# Edits to a minibinder against 5-carboxymethyl-2-hydroxymuconate isomerase

The target was bacterial 5-carboxymethyl-2-hydroxymuconate isomerase.

Target sequence: MPHIIVEYTDHLNVDIEKLTIELHHTLCHQPTVTAQAVKTRALPVKATVVGEGKDHDKMIHICLKLLPGRDDNLRKAMAQALCDTARKIAMDEHITISVETAELHAPSYIK

Starting binder sequence: NSLFGGDLSPEEQAEANLLYVEFLRQLTAAYNAAKAKAKSPEEKERVVQKANGLQQILDDLFGM

Computed backbone of the complex, before any changes:
Amino acid sequence: MPHIIVEYTDHLNVDIEKLTIELHHTLCHQPTVTAQAVKTRALPVKATVVGEGKDHDKMIHICLKLLPGRDDNLRKAMAQALCDTARKIAMDEHITISVETAELHAPSYIK
Amino acid sequence: NSLFGGDLSPEEQAEANLLYVEFLRQLTAAYNAAKAKAKSPEEKERVVQKANGLQQILDDLFGM
Repeated sequence: MPHIIVEYTDHLNVDIEKLTIELHHTLCHQPTVTAQAVKTRALPVKATVVGEGKDHDKMIHICLKLLPGRDDNLRKAMAQALCDTARKIAMDEHITISVETAELHAPSYIK
Repeated sequence: NSLFGGDLSPEEQAEANLLYVEFLRQLTAAYNAAKAKAKSPEEKERVVQKANGLQQILDDLFGM
């Protein structure tokens, strides 16, 4: 059950609704993904400090949570696809974009 | 209704989740093998569509 969680600097000059929708669709087109199973949300962060803390330095961080079973190459391809989508939409070079994958604990995952 | 939904004890649900993960591991291995044989963009797209079809079946069986 994939979860996409976006944390971003509040009041970012980016269409966050479009970002959220496009990240969702990006993952749905990856191999081993059921569109019905994907859950995507974006959370504004009121206070961020990025790098040297300059006023224009902003961030988008994406966590893709997955149950175990997919190999490292597939997880990397998914993360790369999400990053490419985010960069296409958030074109400002002062926005640091990062993506990670995290593993859901299968025995305790409740749906 | 899923094969494993709704009526499982906590221990049975954990076992079902672990079984789901093992099937997902096998599906991923099958995807990788088929992808390695694909020679054209059209063949690669068919492999992705097959993997997603199998994923849908797996999710339906486990109520995911």

Every structure and every effect on binding described here was predicted by computation, and none was measured.

1. The first edit was Q to T at position 56 in binder helix 2, where the glutamine made a backbone hydrogen bond with target T34. With this edit, the binder was expected to bind about as tightly, and the starting design remained the current lead. T56 kept the bond, probably because a main-chain interaction depends little on the side chain.

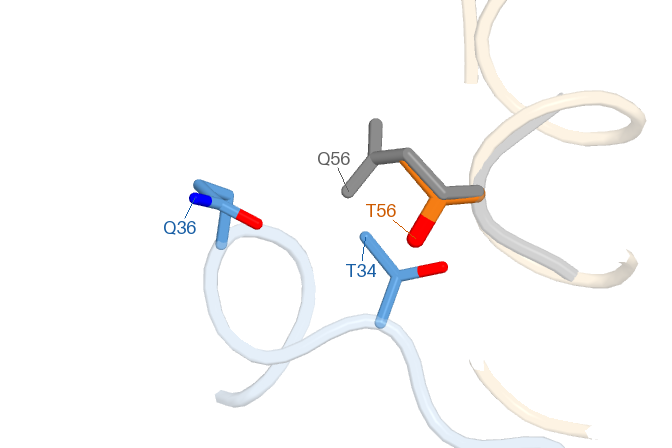
Q to T at position 56 near target T34 and Q36, with the old side chain in gray, the new one in orange and target residues in blue. Each close-up shows one of several predicted models, with close polar atoms joined by dashes; the text goes by what most predictions agree on, which may be fewer bonds.

2. R to K at position 25 in helix 1 replaced an arginine that lay against target G69. In the model, the edit seemed to leave affinity intact, and it was not adopted. K25 rested on the same glycine, suggesting that either long, positively charged side chain could supply this contact.

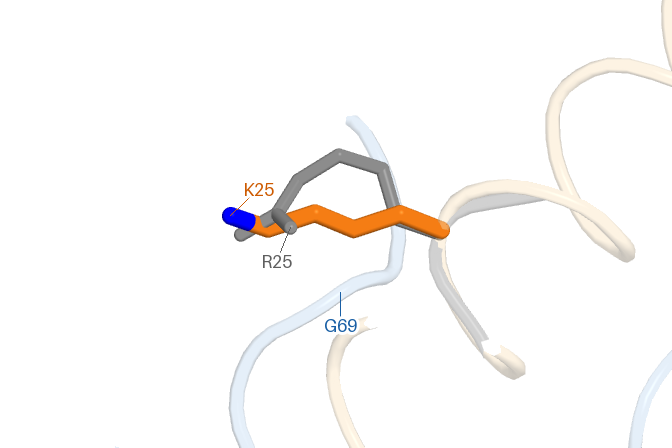
R to K at position 25, beside target G69.

3. This variant combined Q to R at position 13 and R to K at position 25, both in helix 1, with G to D at position 63 in the C-terminal loop. Q13 had no stable partner, R25 lay against target G69, and G63 grazed target K111. Together the edits left the binder's predicted hold tighter, and the variant became the current lead. R13 brushed target I110, while K25 and D63 kept their predecessors' contacts. Binder Y20 gained packing with target M1, and binder M64 exchanged packing against target K111 for a backbone hydrogen bond. Attraction between D63 and that lysine may have helped, but no single edit could be credited.

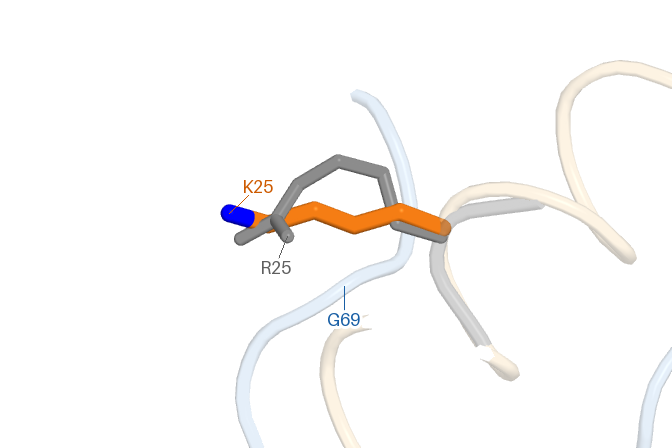
R to K at position 25 in the combined variant, beside target G69.

4. A to L at position 51 enlarged a helix 2 residue that only just reached target P31 and T32. When it was introduced into the current lead, predicted binding was greatly weakened, and the edit was dropped. The binder could no longer be placed reliably on the target. The gap occupied by alanine was probably too narrow for leucine.

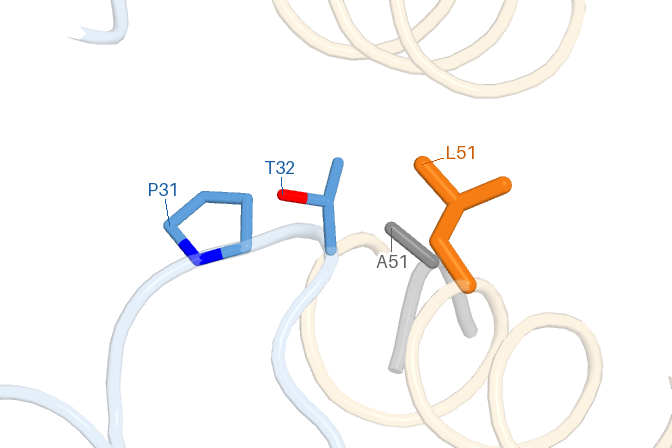
A to L at position 51, with target P31 and T32.

5. A to D at position 14 changed a helix 1 alanine that sat against target P107. With this edit, the binder was expected to bind much less tightly than the current lead. No dependable complex emerged. A likely reason was the cost of stripping water from a carboxylate beside a proline ring, which offers it no hydrogen bond in return.

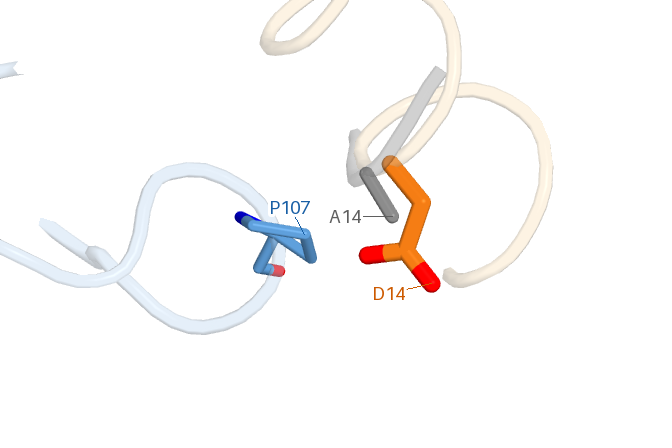
A to D at position 14, beside target P107.

6. A to S at position 14, D to A at position 59 and D to K at position 63 were made together. A14 touched target P107, D59 in helix 2 hydrogen-bonded to target T34, and D63 skimmed target K111. The combination seemed to diminish computed affinity sharply and was discarded. The binding arrangement became uncertain. A hydroxyl against the proline, a missing hydrogen bond or repulsion between lysines could each have contributed, and their effects could not be separated.

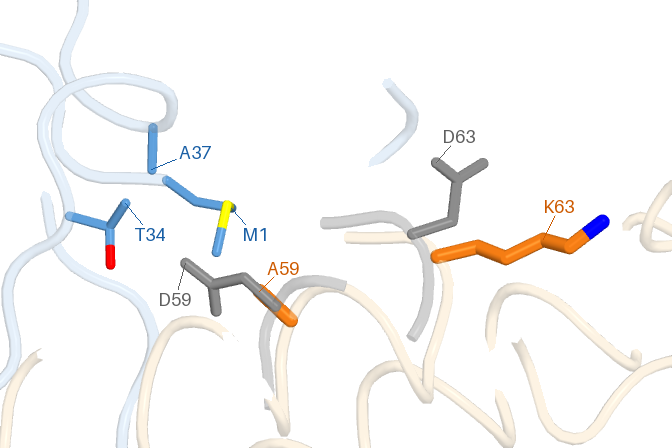
D to A at position 59 and D to K at position 63, with target M1, T34 and A37.

7. L to F at position 18 in helix 1 replaced a leucine that packed against target P107. The edit left the modelled hold looser than that of the current lead. F18 made no lasting contact with the target, although binder Q56 gained packing with target T34. The flat, rigid ring apparently could not fit against the proline as the branched leucine had.

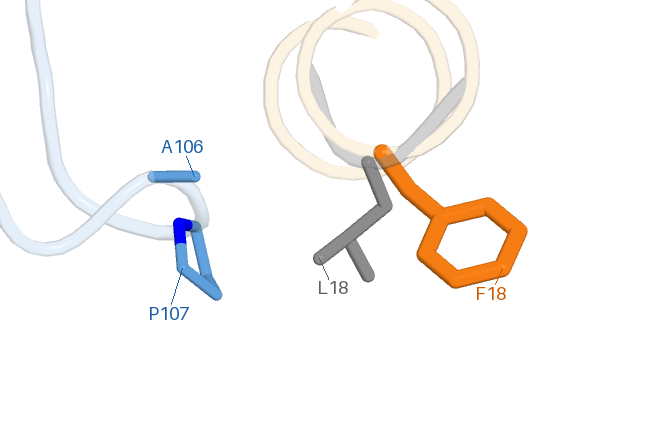
L to F at position 18, with target A106 and P107.

8. M to K at position 64 altered the binder's last residue, which leaned on target Y109 and made a backbone hydrogen bond with target K111. When it was introduced into the current lead, predicted binding was weakened. K64 retained the bond but lay against target M1 in place of Y109. A charged tip was probably less suited to that tyrosine contact than the nonpolar methionine.

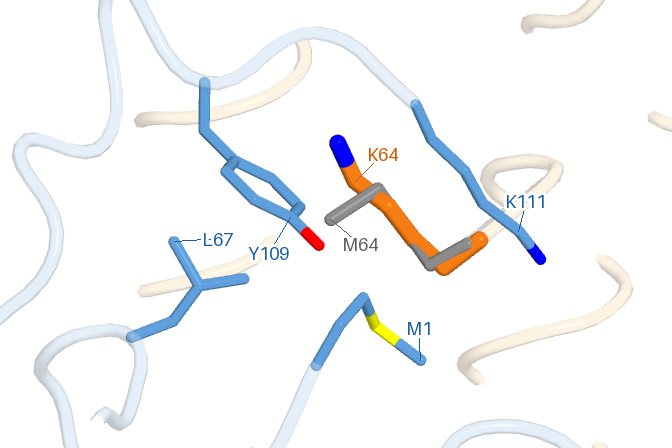
M to K at position 64, with target M1, L67, Y109 and K111.

9. Y to A at position 31 removed a helix 1 aromatic ring that rested on target P31. With this edit, the binder was expected to bind far less tightly, and the tyrosine was retained. The variant had no well-defined position on the target. Aromatic rings pack well against proline, and a methyl group presumably could not replace that surface.

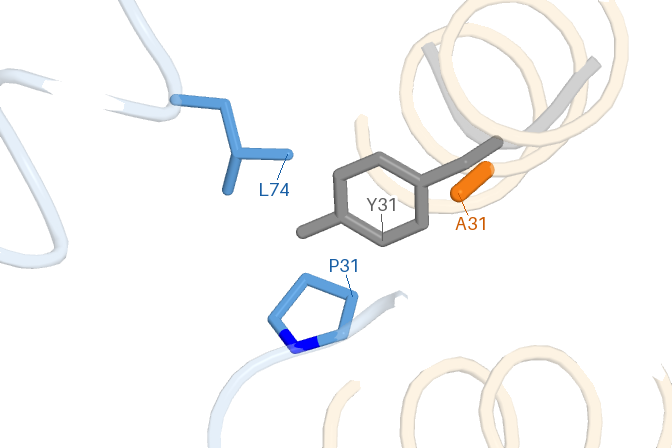
Y to A at position 31, with target P31 and L74.

10. D to Q at position 59 removed the charge from a helix 2 residue that hydrogen-bonded to target T34. The edit seemed to leave predicted affinity intact, and the current lead stood. Q59 kept the bond and reached target M1. Binder Q55 and Q56 gained packing with target T34, and Q55 bonded to the target T32 backbone. Meanwhile, binder L27, Q55 and M64 lost packing with target T32, V33 and Y109, respectively. These changes may have cancelled out, and the negative charge appeared dispensable.

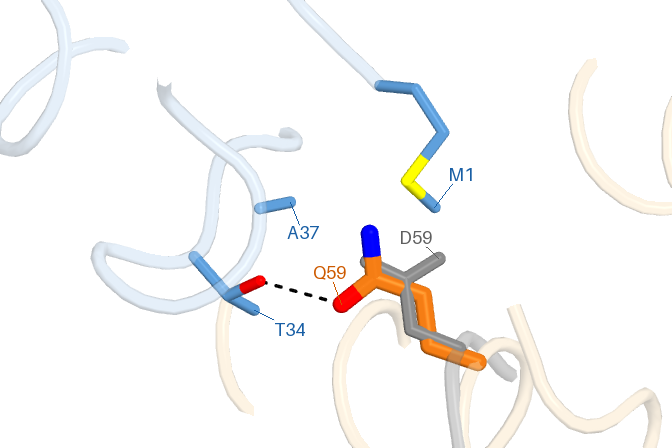
D to Q at position 59, with target M1, T34 and A37.

11. M to L at position 64 replaced the terminal methionine, which contacted target Y109 and made a backbone bond with target K111. The edit left the predicted hold tighter, and this variant became the current lead. L64 stayed against the tyrosine, though the backbone bond was absent in this model. The contacts alone did not explain the gain; leucine, being less flexible, may have paid a smaller price for settling into place.

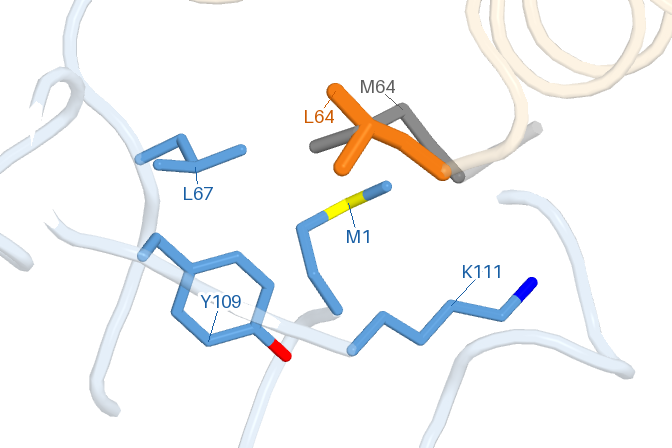
M to L at position 64, with target M1, L67, Y109 and K111.

12. This variant carried N to F at position 17 in helix 1, with N to Y at position 52 and Q to W at position 55 in helix 2. N17 hydrogen-bonded to the target backbone at A106 and Y109, and N52 did so at Q30, T32 and V33. Q55 lay on target T32 and V33 and made a backbone bond with T34. When the edits were introduced into the current lead, computed binding was severely weakened. No convincing bound arrangement remained. Bulky rings probably could not reproduce the amides' close fit and bonding, though no individual edit could be blamed.

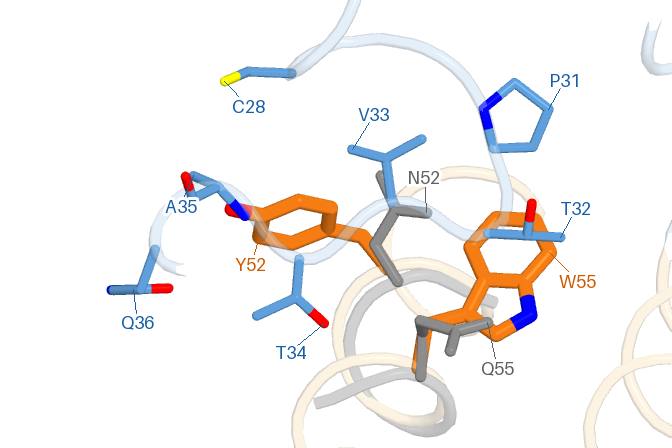
N to Y at position 52 and Q to W at position 55, overlaid on the earlier design's pose, with target C28 and P31 through Q36.

13. A to S at position 51 added a hydroxyl to the helix 2 alanine, which lightly touched target T32. With this edit, the binder was expected to bind more tightly, and the variant became the current lead. S51 packed against target T32 and hydrogen-bonded to its backbone. Serine was apparently small enough to fit where leucine had not, while satisfying a polar group on the target loop.

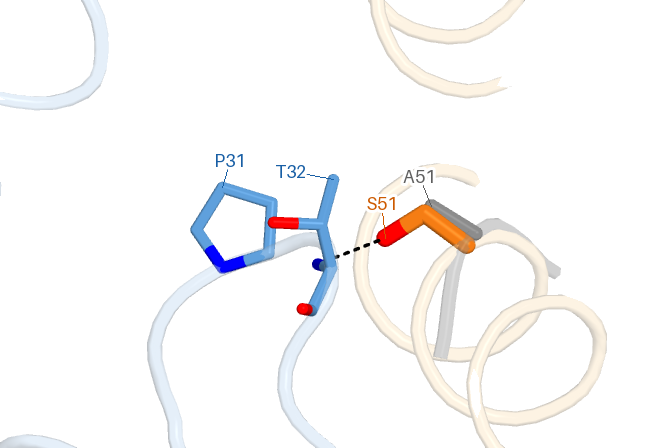
A to S at position 51, with target P31 and T32.

14. S to F at position 51 replaced that serine, which sat against target T32 and bonded to its backbone. The edit seemed to diminish modelled affinity, so the serine stayed. F51 found no consistent partner, and binder L27, T28 and N52 lost packing with target T32, D71 and V33, respectively. As with leucine, bulk was the likely problem, here seemingly disturbing contacts on both helices.

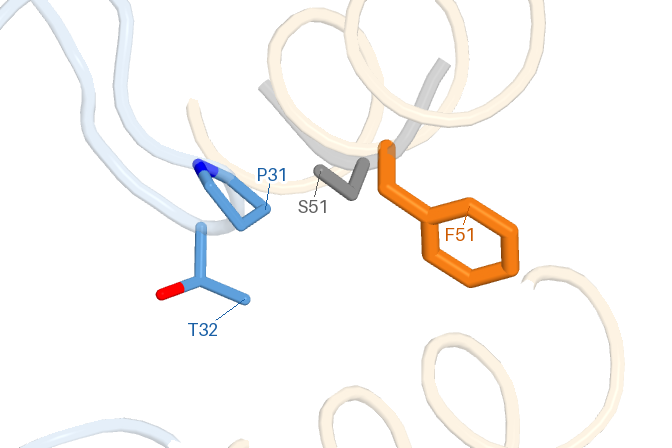
S to F at position 51, with target P31 and T32.

15. D to A at position 63 removed the loop aspartate that made glancing contact with target K111. The edit left the predicted hold looser than that of the current lead. A63 had no persistent target contact, and neighbouring L64 came away from target Y109. The aspartate may have helped position the binder's tail through attraction to the lysine.

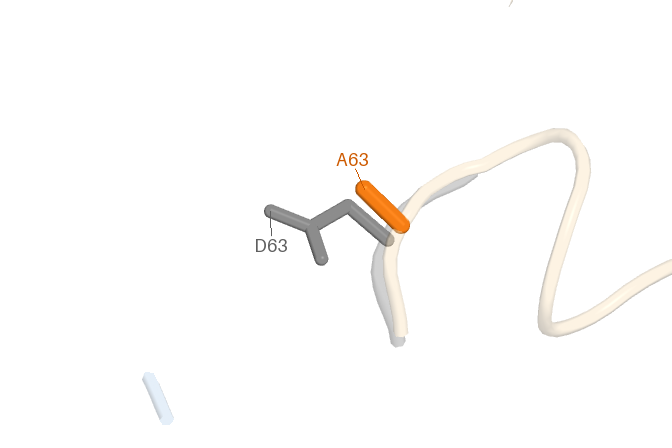
D to A at position 63, with no target residue near enough to be drawn.

16. L to A at position 18 shortened the helix 1 side chain that covered target P107. When it was introduced into the current lead, predicted binding was greatly weakened. A18 no longer engaged the target, and binder L64 lost its packing with target Y109. Taken with the phenylalanine variant, this suggested that the site needed both the reach and the shape of leucine.

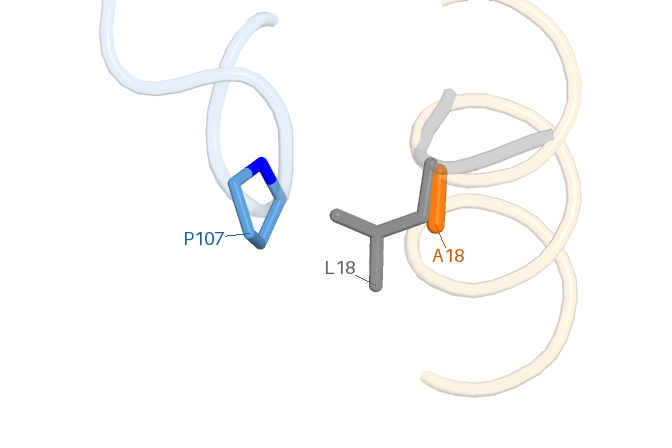
L to A at position 18, beside target P107.

17. T to I at position 28 changed a helix 1 threonine nestled against target R70 and D71. With this edit, the binder was expected to bind much less tightly than the current lead. Its placement was too uncertain for contacts to be assigned. Isoleucine has an ethyl group where threonine has a hydroxyl, and was probably too large or too nonpolar beside these charged residues.

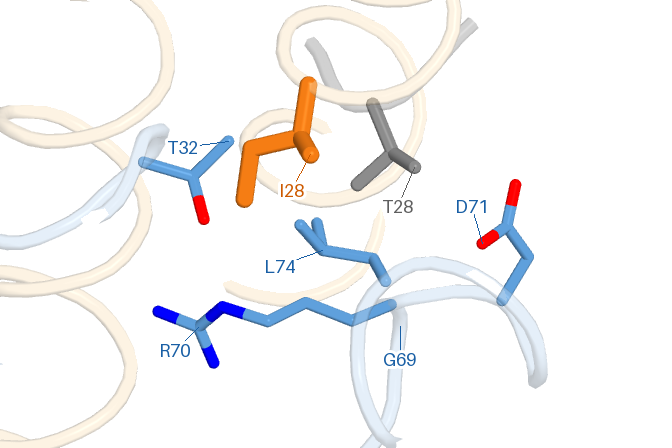
T to I at position 28, overlaid on the earlier design's pose, with target T32, G69, R70, D71 and L74.

18. L to Q at position 24 replaced a helix 1 leucine lying against target G69 and R70. The edit seemed to enhance predicted affinity, and the variant became the current lead. Q24 kept the same packing. Elsewhere, binder T28 hydrogen-bonded to the target G69 backbone, binder Q55 hydrogen-bonded to target R70, and binder Y31 reached target T32. An amide may have been a better neighbour for the arginine, letting the surrounding residues settle closer.

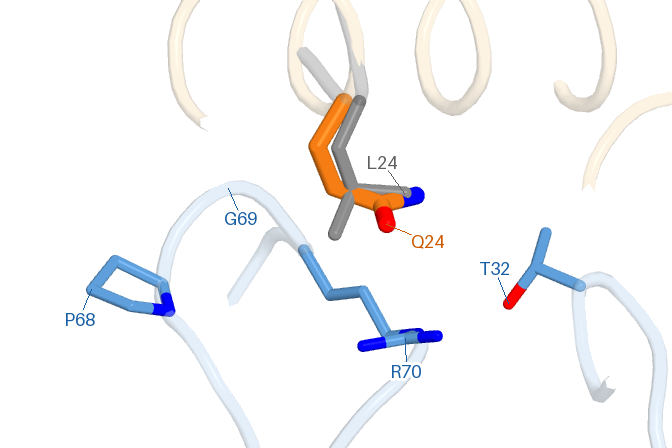
L to Q at position 24, with target T32, P68, G69 and R70.

19. L to Y at position 64 replaced the terminal leucine, which in the current lead rested on target Y109 and made a backbone bond with target K111. The edit left the computed hold looser and was not kept. Y64 preserved the bond but moved onto target M1 and L67. Like lysine earlier, it gave up target Y109, suggesting that a medium-sized nonpolar side chain fitted best there.

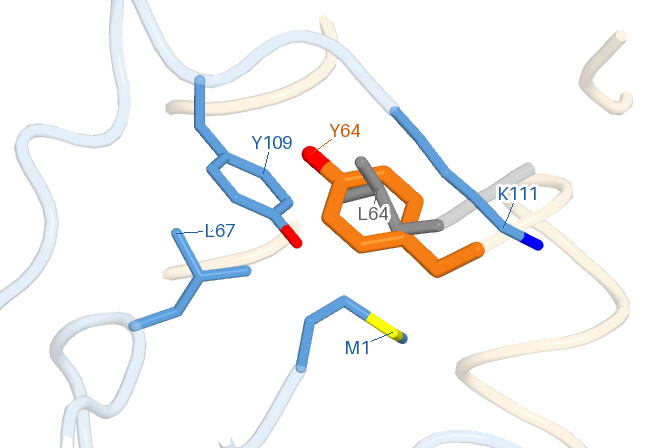
L to Y at position 64, with target M1, L67, Y109 and K111.

The best design overall was variant 18, which was predicted to bind far better than the start. It carried Q to R at position 13, L to Q at position 24, R to K at position 25, A to S at position 51, G to D at position 63 and M to L at position 64.

Final binder sequence: NSLFGGDLSPEERAEANLLYVEFQKQLTAAYNAAKAKAKSPEEKERVVQKSNGLQQILDDLFDL

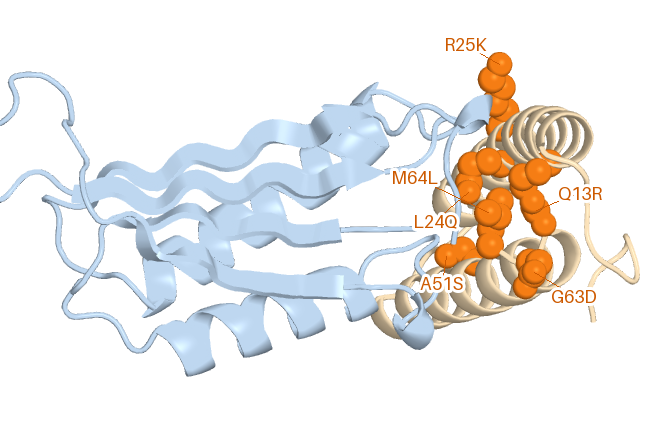
The whole final complex, with the target in pale blue, the binder in pale orange and side chains that differ from the start as orange spheres.

For this target, the predictions favored well-fitted nonpolar cover for its prolines: a small alanine at binder position 14 and leucine at 18 against target P107, and tyrosine at 31 against target P31. Along the target loop from Q30 to T34, they favored hydrogen bonding, with a small serine at binder position 51 and either aspartate or glutamine at 59. Binder N17 and N52 bonded to the target backbone and, with Q55, appeared worth keeping, although they were only changed as a group. Beside target G69 to D71, polar glutamine at 24 and threonine at 28 were preferred. In the binder's tail, the favored residues were aspartate at 63 near target K111 and leucine at 64 against target Y109. Position 25 accepted arginine or lysine, and 56 glutamine or threonine.

The predictions disfavored bulk at 51, aspartate at 14, alanine at 18, 31 or 63, phenylalanine at 18, isoleucine at 28, and lysine or tyrosine at 64. Every variant that introduced an aromatic ring was predicted to bind more weakly, so matching the size and polarity of each site appeared to matter more than adding hydrophobic surface.